User: The target is a bacterial PspA-associated domain-containing protein, possibly just one domain of it. What site does my antibody Fv have to recognize?

Target: MIIRIVGEGQWQVPDTEMGHLNRIDARVEHAIEAASQNELTEALTELVTTVRTVGTPVADDNIVDSNLIVPDVSATIEEVSVWLSENPTGDGLIPG

Starting Fv: VH: QITLKESGPTLVKPTQTLTLTCSFSGFSVSETGYDDGWIRQPPGKALEWLALIWVDGSSLHTTSLKTRLTISKDTSKNQVVLTMTNMDPVDTATYYCARTGDPIPPDDELEDIWGQGTTVTVSS VL: ELVLTQPPSVSAAPGQKVTISCSGSSSNIGSYEVSWYQQLPGTAPKLLIYDNSKRPSGIPDRFSGSKSGTSATLGITGLQTGDEADYYCGTWDGSRSGDVFGGGTELTVL

A model of the two together, with the target as the first chain:
């Protein structure tokens, strides 16, 4: 799985770690439903940190399609909500 | 050593409101990276998840009971509290509090810890 | 019925091996990490396996976990009489926005 962190780059994440990321993504979706900016910021921070911890960086000169995109940790409830509404087949930032 | 202990009434009458308290020792309910929650188990039956609460106070509840359940944190007492309205004999169960979650690898010790449970009987 | 399906019971002799299955769907096991719990008679559940296959400190390596597709498996080797317990699988379910547990498996060591 190739995951892009907006403003940082791309990571190769083993498929065996996707369950962990999906669980954090469920927290992102809950934060949107609750309109809780603090919870969203915490969930996005956890998501980005997990990708960096379990993933292997992909070199910037190696152009590959990303399977998933993780927004910046400063993303607002409104920005993430627009993103989710434009991807109705997904349950969140990371397809389940 | 982290421990969780449930407290509350062991007998309630139908229609009454149940309030259960989970007290944390050796750890703070304010610590990030964990989900604190409640699970129940009717006699001789399977575990049933009820609710969780995150560090910032946001919460989720099992869909079938969401109108009856409230979960909250009292950081000054280091407690998580479950309130369940309109109790019925089918709600007779052992109620467990648990700290769960899958913190990122830098916290090597997973803190999936359960209390001993408290048995609540709902009977007239 | 139950969201996660486990066999109601399994049995084997001391020293042998058993496996316990947990069958789910793409909304749960297929998308989320699986945990396994041991519940000895009269006690609270205890975590045996998390992140599909990892053991907490203090859990012997004769307990193992794996996941494939929408199914998870708990393996127990070198069975001991002290292993007699109920075993539960658990995971997040995205369609329910909450945790779900299997119906439990009663292990008897004969």
């Amino acid at each position: 799985m190739i995951i892009r962190i907006v403003g940082e780059g791309q990571w190769q994440v083993p498929d065996t770690e996707m369950g962990h990321l999906n669980r954090i993504d469920a927290r992102v979706e809950h934060a949107i439903e609750a309109a809780s900016q603090n919870e969203l910021t915490e969930a996005l921070t956890e998501l980005v940190t997990t990708v960096r911890t379990v993933g292997t960086p992909v070199a910037d000169d190696n152009i590959v399609d990303s399977n998933l995109i993780v927004p910046d940790v400063s993303a607002t409830i409104e920005e993430v909500s627009v993103w989710l509404s434009e991807n109705p087949t997904g349950d969140g930032l990371i397809p389940g | 050593q982290i421990t969780l202990k449930e407290s509350g009434p062991t007998l309630v009458k139908p229609t009454q409101t149940l309030t259960l308290t989970c007290s944390f020792s050796g750890f703070s309910v304010s610590e990030t990276g964990y989900d604190d929650g409640w699970i129940r188990q009717p006699p001789g039956k399977a575990l049933e998840w009820l609710a969780l609460i995150w560090v910032d106070g946001s919460s989720l509840h099992t869909t079938s009971l969401k109108t009856r359940l409230t979960i909250s944190k009292d950081t000054s007492k280091n407690q998580v509290v479950l309130t369940m309205t309109n109790m019925d004999p089918v709600d007779t169960a052992t109620y467990y509090c648990a700290r769960t979650g899958d913190p990122i690898p830098p916290d090597d010790e997973l803190e999936d810890i359960w209390g001993q449970g408290t048995t609540v009987t709902v009977s007239s | 019925e139950l969201v996660l399906t486990q066999p109601p019971s399994v049995s084997a002799a001391p020293g042998q091996k058993v496996t316990i299955s947990c069958s789910g769907s793409s909304s749960n096991i297929g998308s989320y990490e699986v945990s396994w719990y041991q519940q000895l008679p009269g006690t609270a559940p205890k975590l045996l396996i998390y992140d599909n296959s990892k053991r907490p400190s203090g859990i012997p390596d004769r307990f193992s976990g794996s996941k494939s597709g929408t199914s998870a498996t708990l393996g127990i080797t070198g069975l001991q009489t002290g292993d007699e317990a109920d075993y539960y699988c658990g995971t997040w379910d995205g369609s329910r926005s909450g945790d779900v547990f299997g119906g439990g498996t009663e292990l008897t060591v004969l």

Advisor: The site is mostly helical, mixing acidic residues such as Glu17, Glu39 and Glu42 with Arg23, Arg27, His20 and His30. All structures and binding changes here are predictions, not measurements. Numbering is sequential along each chain; HC and LC mark the antibody's heavy and light chains, and unmarked residues are the target's.

User: How does HC Leu60Gln/LC Trp92Met fare?

Advisor: These positions lie in CDR-H2 and CDR-L3. The starting Fv cannot be placed reliably on the target, so its contacts are unknown. The design ranks worse and also lacks a dependable pose, leaving the start as the current lead.

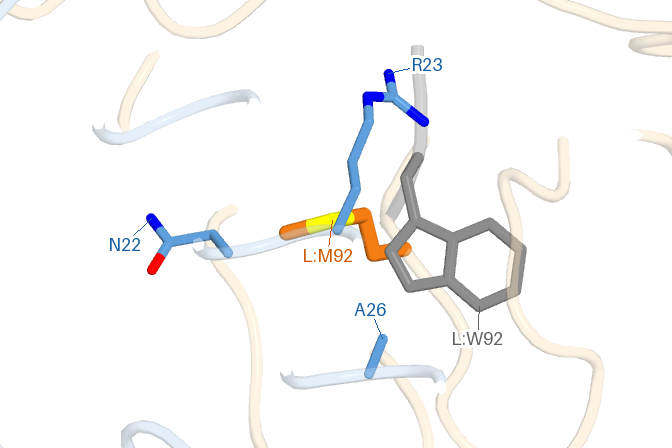
LC Trp92Met near target Asn22, Arg23 and Ala26, with the old side chain gray, the new one orange and target residues blue. Here and below, any dashes link polar atoms that lie close in one sampled model; some don't hold up in repeat predictions, and the text doesn't count them.

User: What about HC Asp35Gln/HC Asp56Asn?

Advisor: Two acids, in CDR-H1 and CDR-H2, become neutral amides that can still form hydrogen bonds. Together they are predicted to diminish binding, with no trustworthy structure to explain why.

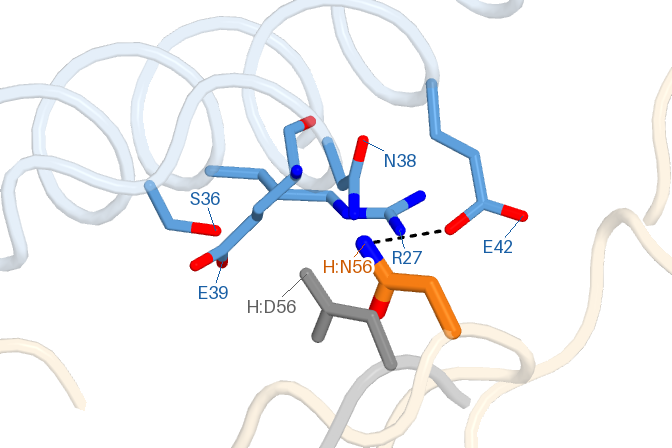
HC Asp56Asn near target Asn38, Glu39 and Glu42.

User: And HC Trp54Glu/HC Pro105Asn?

Advisor: CDR-H2 trades an aromatic ring for an acid, and CDR-H3 loses a rigid proline. This design underperforms the start in silico. Lost nonpolar surface or a looser loop could be responsible, though its placement is uncertain.

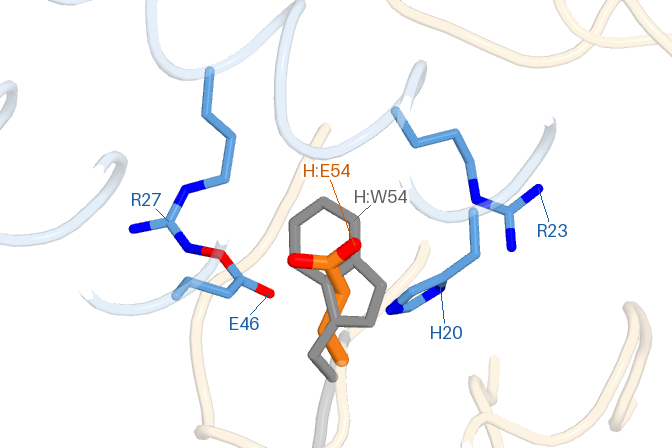
HC Trp54Glu near target Arg23, Arg27 and Glu46, with the old binder overlaid on the new pose.

User: What does HC Leu60Tyr/LC Tyr32Asn do?

Advisor: It adds an aromatic ring to CDR-H2 and removes one from CDR-L1. The design is predicted to bind more weakly than the start, and the two effects cannot be separated.

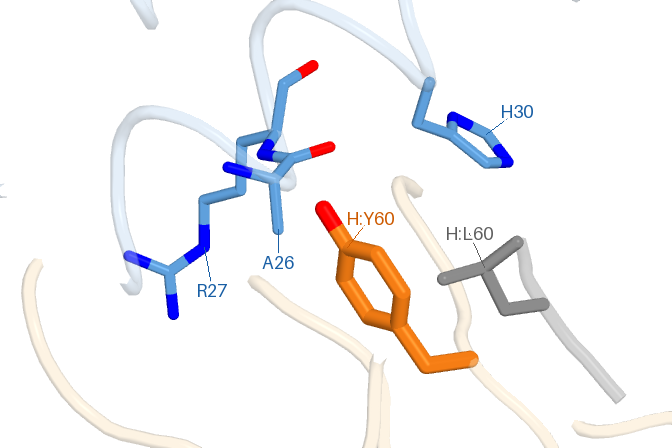
HC Leu60Tyr beside target Ala26, Arg27 and His30.

User: How about HC Asp35Asn/HC Ser59Thr?

Advisor: The first substitution removes a CDR-H1 charge while preserving shape, and the second adds a methyl group in CDR-H2. The pair ranks below the start, for reasons the modelling leaves open.

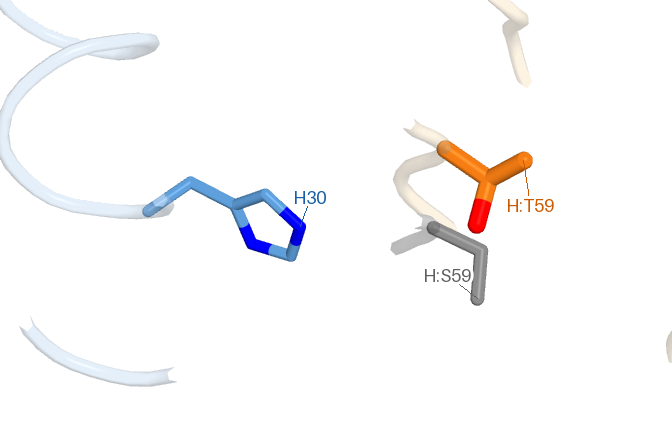
HC Ser59Thr beside target His30.

User: And HC Ser59Tyr/HC Leu60Ala?

Advisor: These CDR-H2 neighbors change size in opposite directions, one gaining a ring and the other shrinking to a methyl. Predicted binding is weaker than the start's. Without a settled pose, crowding cannot be distinguished from lost packing.

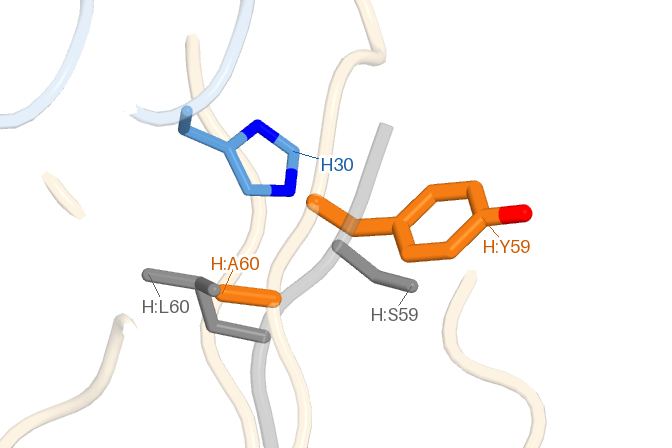
HC Ser59Tyr/HC Leu60Ala next to target His30.

User: What happens with HC Asp35Lys/HC Asp102Lys?

Advisor: Short acids in CDR-H1 and CDR-H3 become long, positive side chains. The design underperforms the start in silico, suggesting that adding positive charge is not sufficient, even against a glutamate-rich site.

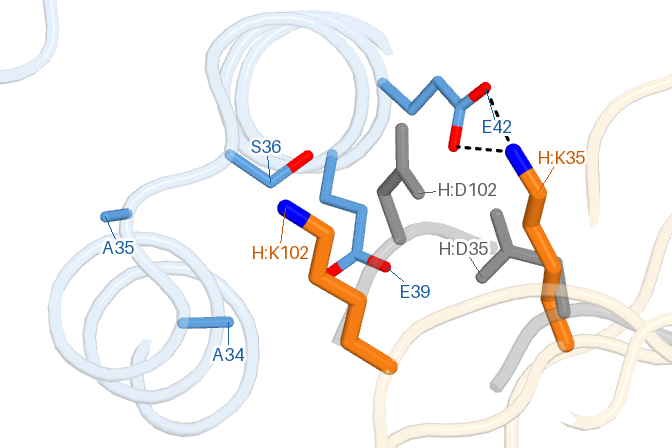
HC Asp35Lys/HC Asp102Lys near target Ser36, Glu39 and Glu42, with the old binder superimposed on the new pose.

User: What of HC Ser58Asn/LC Asp51Gln?

Advisor: Amides replace a CDR-H2 hydroxyl and a CDR-L2 acid. This is predicted to diminish binding, with no reliable contacts to interpret. The start remains the current lead.

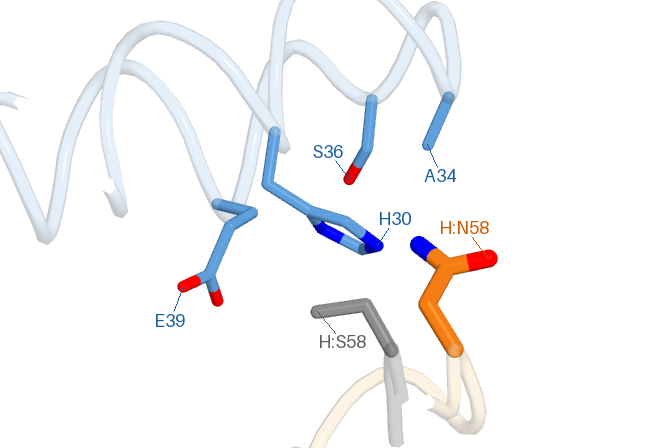
HC Ser58Asn near target His30, Ser36 and Glu39.

User: And HC Leu60Thr/LC Trp92Glu?

Advisor: Two hydrophobic residues become smaller and more polar, one of them charged. The design ranks worse than the start. As with the earlier pair at these positions, reduced hydrophobic surface is a possible cause.

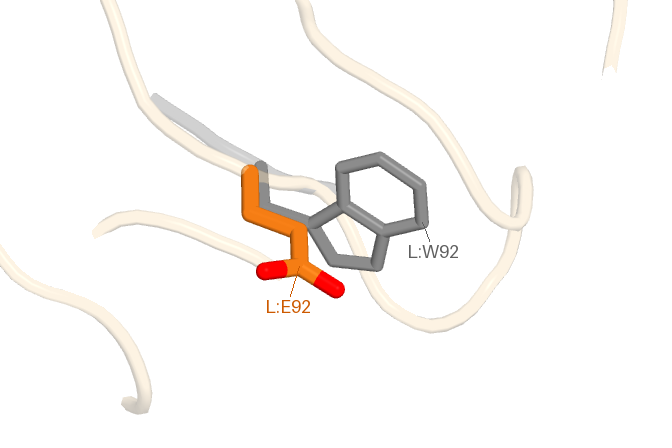
LC Trp92Glu, with the old binder overlaid on the new pose and no target residue close enough to draw.

User: How does HC Trp54Phe/HC Asp56Thr compare?

Advisor: CDR-H2 gets a smaller aromatic ring and swaps an acid for a branched alcohol. The design is predicted to bind more weakly than the start. Tryptophan's broad ring may matter, but neither design replacing it isolates that change.

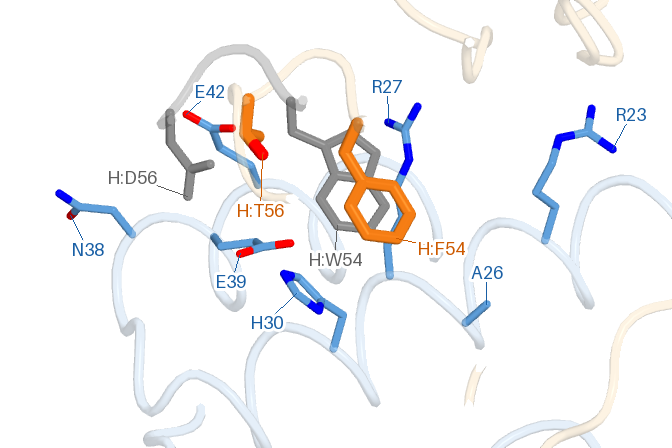
HC Trp54Phe/HC Asp56Thr among target Arg27, His30, Glu39 and Glu42.

User: What about HC Asp56Leu/LC Tyr32Leu?

Advisor: Leucines replace the CDR-H2 acid and the CDR-L1 tyrosine, removing side-chain hydrogen bonding capacity from both. The result underperforms the start in silico, and its geometry is too uncertain to supply a reason.

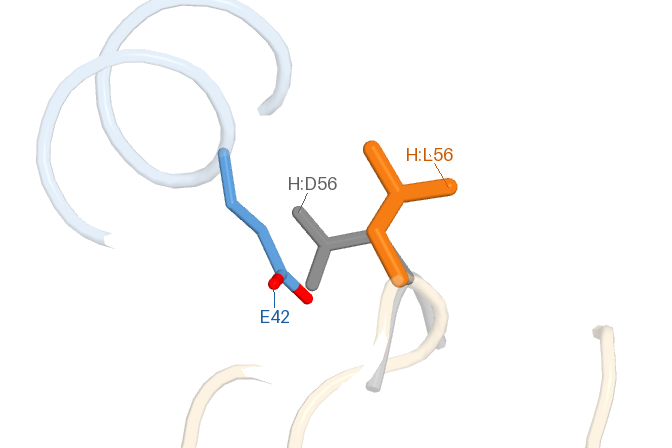
HC Asp56Leu near target Glu42, with the old binder laid over the new pose.

User: And HC Pro103Asn/LC Tyr32Met?

Advisor: This frees the CDR-H3 backbone and puts a flexible side chain in CDR-L1. It ranks worse than the start. Every replacement of LC Tyr32 has done so, hinting that its ring is useful, although each comes with another substitution.

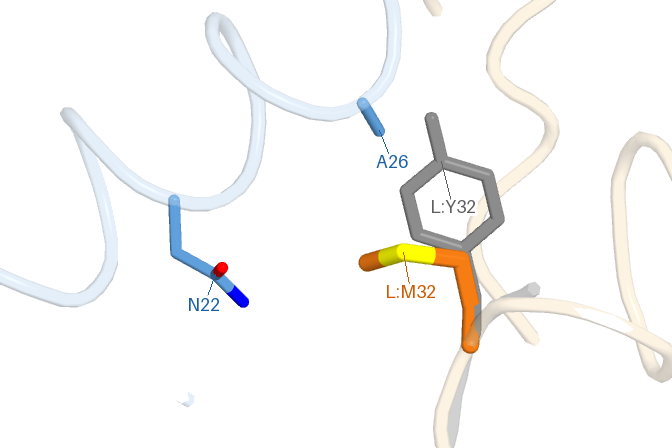
LC Tyr32Met near target Asn22 and Ala26, with the old binder superimposed on the new pose.

User: What does HC Asp35Arg/HC Leu52Glu give?

Advisor: It reverses a CDR-H1 charge and introduces an acid in CDR-H2. The combination is predicted to diminish binding, so the start stays. No pose is dependable, but the amide and basic replacements all fit a preference for acidic HC Asp35.

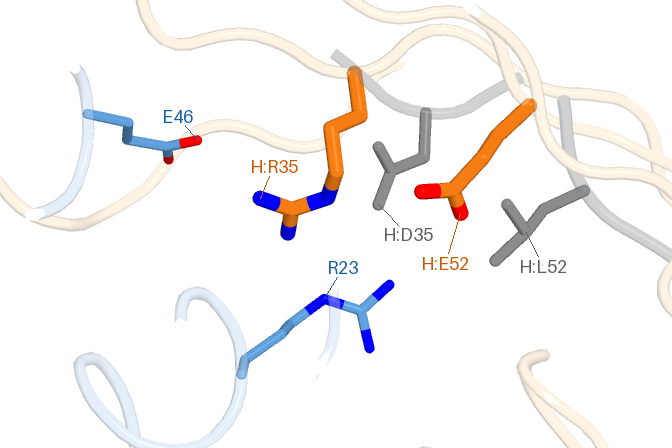
HC Asp35Arg/HC Leu52Glu near target Arg23 and Glu46.

User: How about HC Asp102Arg/LC Glu33Val?

Advisor: Acids in CDR-H3 and CDR-L1, whose contacts are unknown, become basic and hydrophobic respectively. The design ranks better than the start and becomes the current lead.

It also has a credible pose: HC Arg102 rests against His20, and LC Val33 against Gly19 and His20. Shedding negative charge may ease the approach to this acidic target, while arginine's flat guanidinium suits a histidine ring. The earlier lysine at HC position 102 lacks that shape and came with the loss of HC Asp35. Neither substitution here can take sole credit.

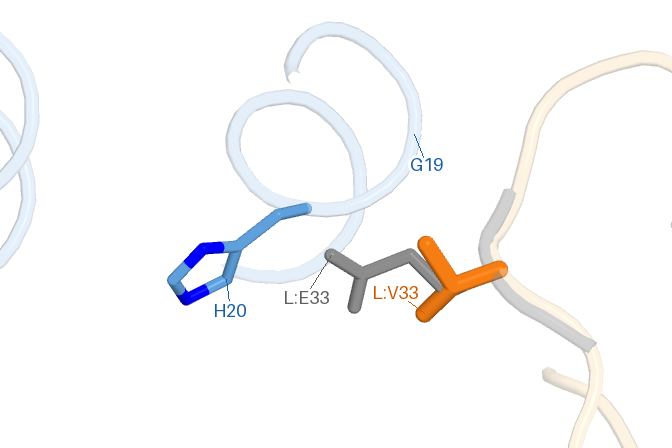
LC Glu33Val beside target Gly19 and His20.

User: From there, what does HC Asp56Ser/LC Val33Glu do?

Advisor: HC Asp56 touches Glu39 and hydrogen bonds to its backbone, but sits near the negative charges of Glu39 and Glu42. LC Val33, against Gly19 and His20, reverts to glutamate. The design is predicted to bind more tightly than the current lead, and both substitutions carry forward.

HC Ser56 stays against Glu39 and hydrogen bonds to it, while LC Glu33 keeps valine's contacts and bonds to the His20 backbone. Elsewhere, HC Arg102 gains a hydrogen bond to His20, HC Pro106 meets Thr53, and HC Ser58 exchanges its hydrogen bond to Glu39 for packing.

Relief of charge repulsion plausibly contributes. Asparagine, threonine and leucine also neutralize HC position 56 yet appear in worse-ranked designs, so serine's small size or the accompanying residues may matter.

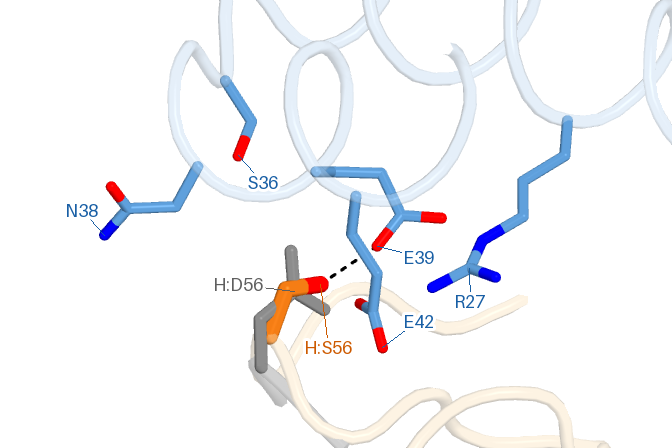
HC Asp56Ser near target Asn38, Glu39 and Glu42.

User: And HC Val55Ser/LC Lys54Arg?

Advisor: HC Val55 in CDR-H2 only grazes Glu42, while LC Lys54 in CDR-L2 forms a salt bridge with Glu17. The design outperforms the current lead in silico and replaces it.

HC Ser55 now hydrogen bonds to Glu42. LC Arg54 merely brushes Glu17, losing the salt bridge, and LC Glu33 loses its bond to the His20 backbone. A hydroxyl probably suits Glu42 better than valine does, but the contacts alone do not explain the net gain.

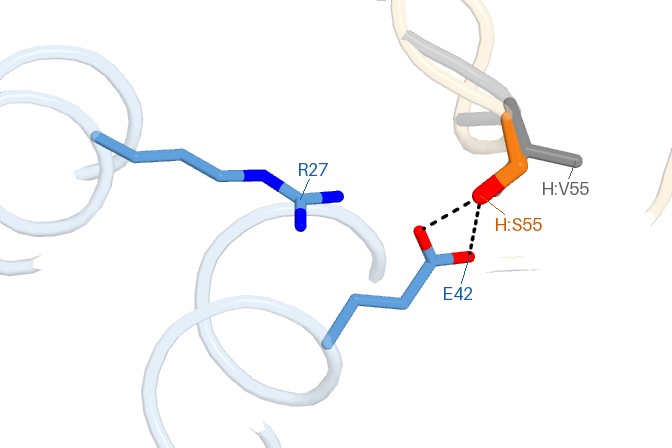
HC Val55Ser near target Arg27 and Glu42.

User: Which design is best overall, and what does this target want?

Advisor: The best carries HC Val55Ser/HC Asp56Ser/HC Asp102Arg/LC Lys54Arg. It ranks far better than the start, with a moderately confident predicted interface.

Its sequence: VH: QITLKESGPTLVKPTQTLTLTCSFSGFSVSETGYDDGWIRQPPGKALEWLALIWSSGSSLHTTSLKTRLTISKDTSKNQVVLTMTNMDPVDTATYYCARTGRPIPPDDELEDIWGQGTTVTVSS VL: ELVLTQPPSVSAAPGQKVTISCSGSSSNIGSYEVSWYQQLPGTAPKLLIYDNSRRPSGIPDRFSGSKSGTSATLGITGLQTGDEADYYCGTWDGSRSGDVFGGGTELTVL

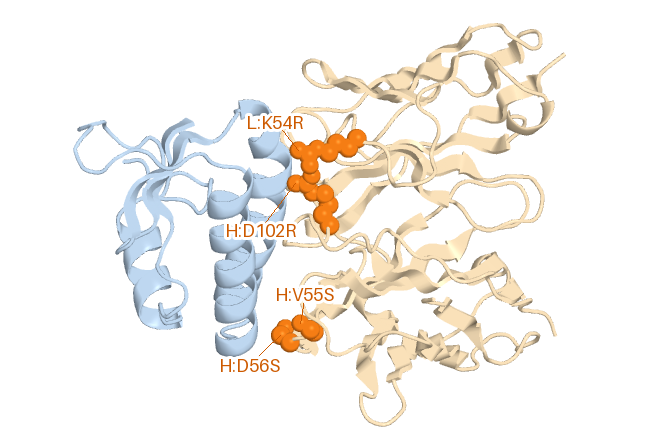
The whole final complex, with the target pale blue, the binder pale orange and side chains that differ from the start as orange spheres.

The predictions favor large aromatic and hydrophobic residues along the target helix: HC Trp54 against Arg27, His30 and neighboring Glu39, HC Leu60 against His30, LC Tyr32 against Asn22 and Arg23, and LC Trp92 against Arg23 and Ala26. HC Ile104 and HC Pro106 extend the packing to Glu46, Thr49 and Thr53.

Around these, they favor an acid at HC position 35 to pair with Arg23, arginine at HC position 102 against His20, and small hydroxyl side chains at HC positions 55 and 56 facing Glu42 and Glu39. Since the substitutions come in pairs, these preferences are inferences. The predictions argue against shrinking the aromatic residues, replacing HC Leu60 or HC Asp35, or placing an acid beside Glu39 and Glu42.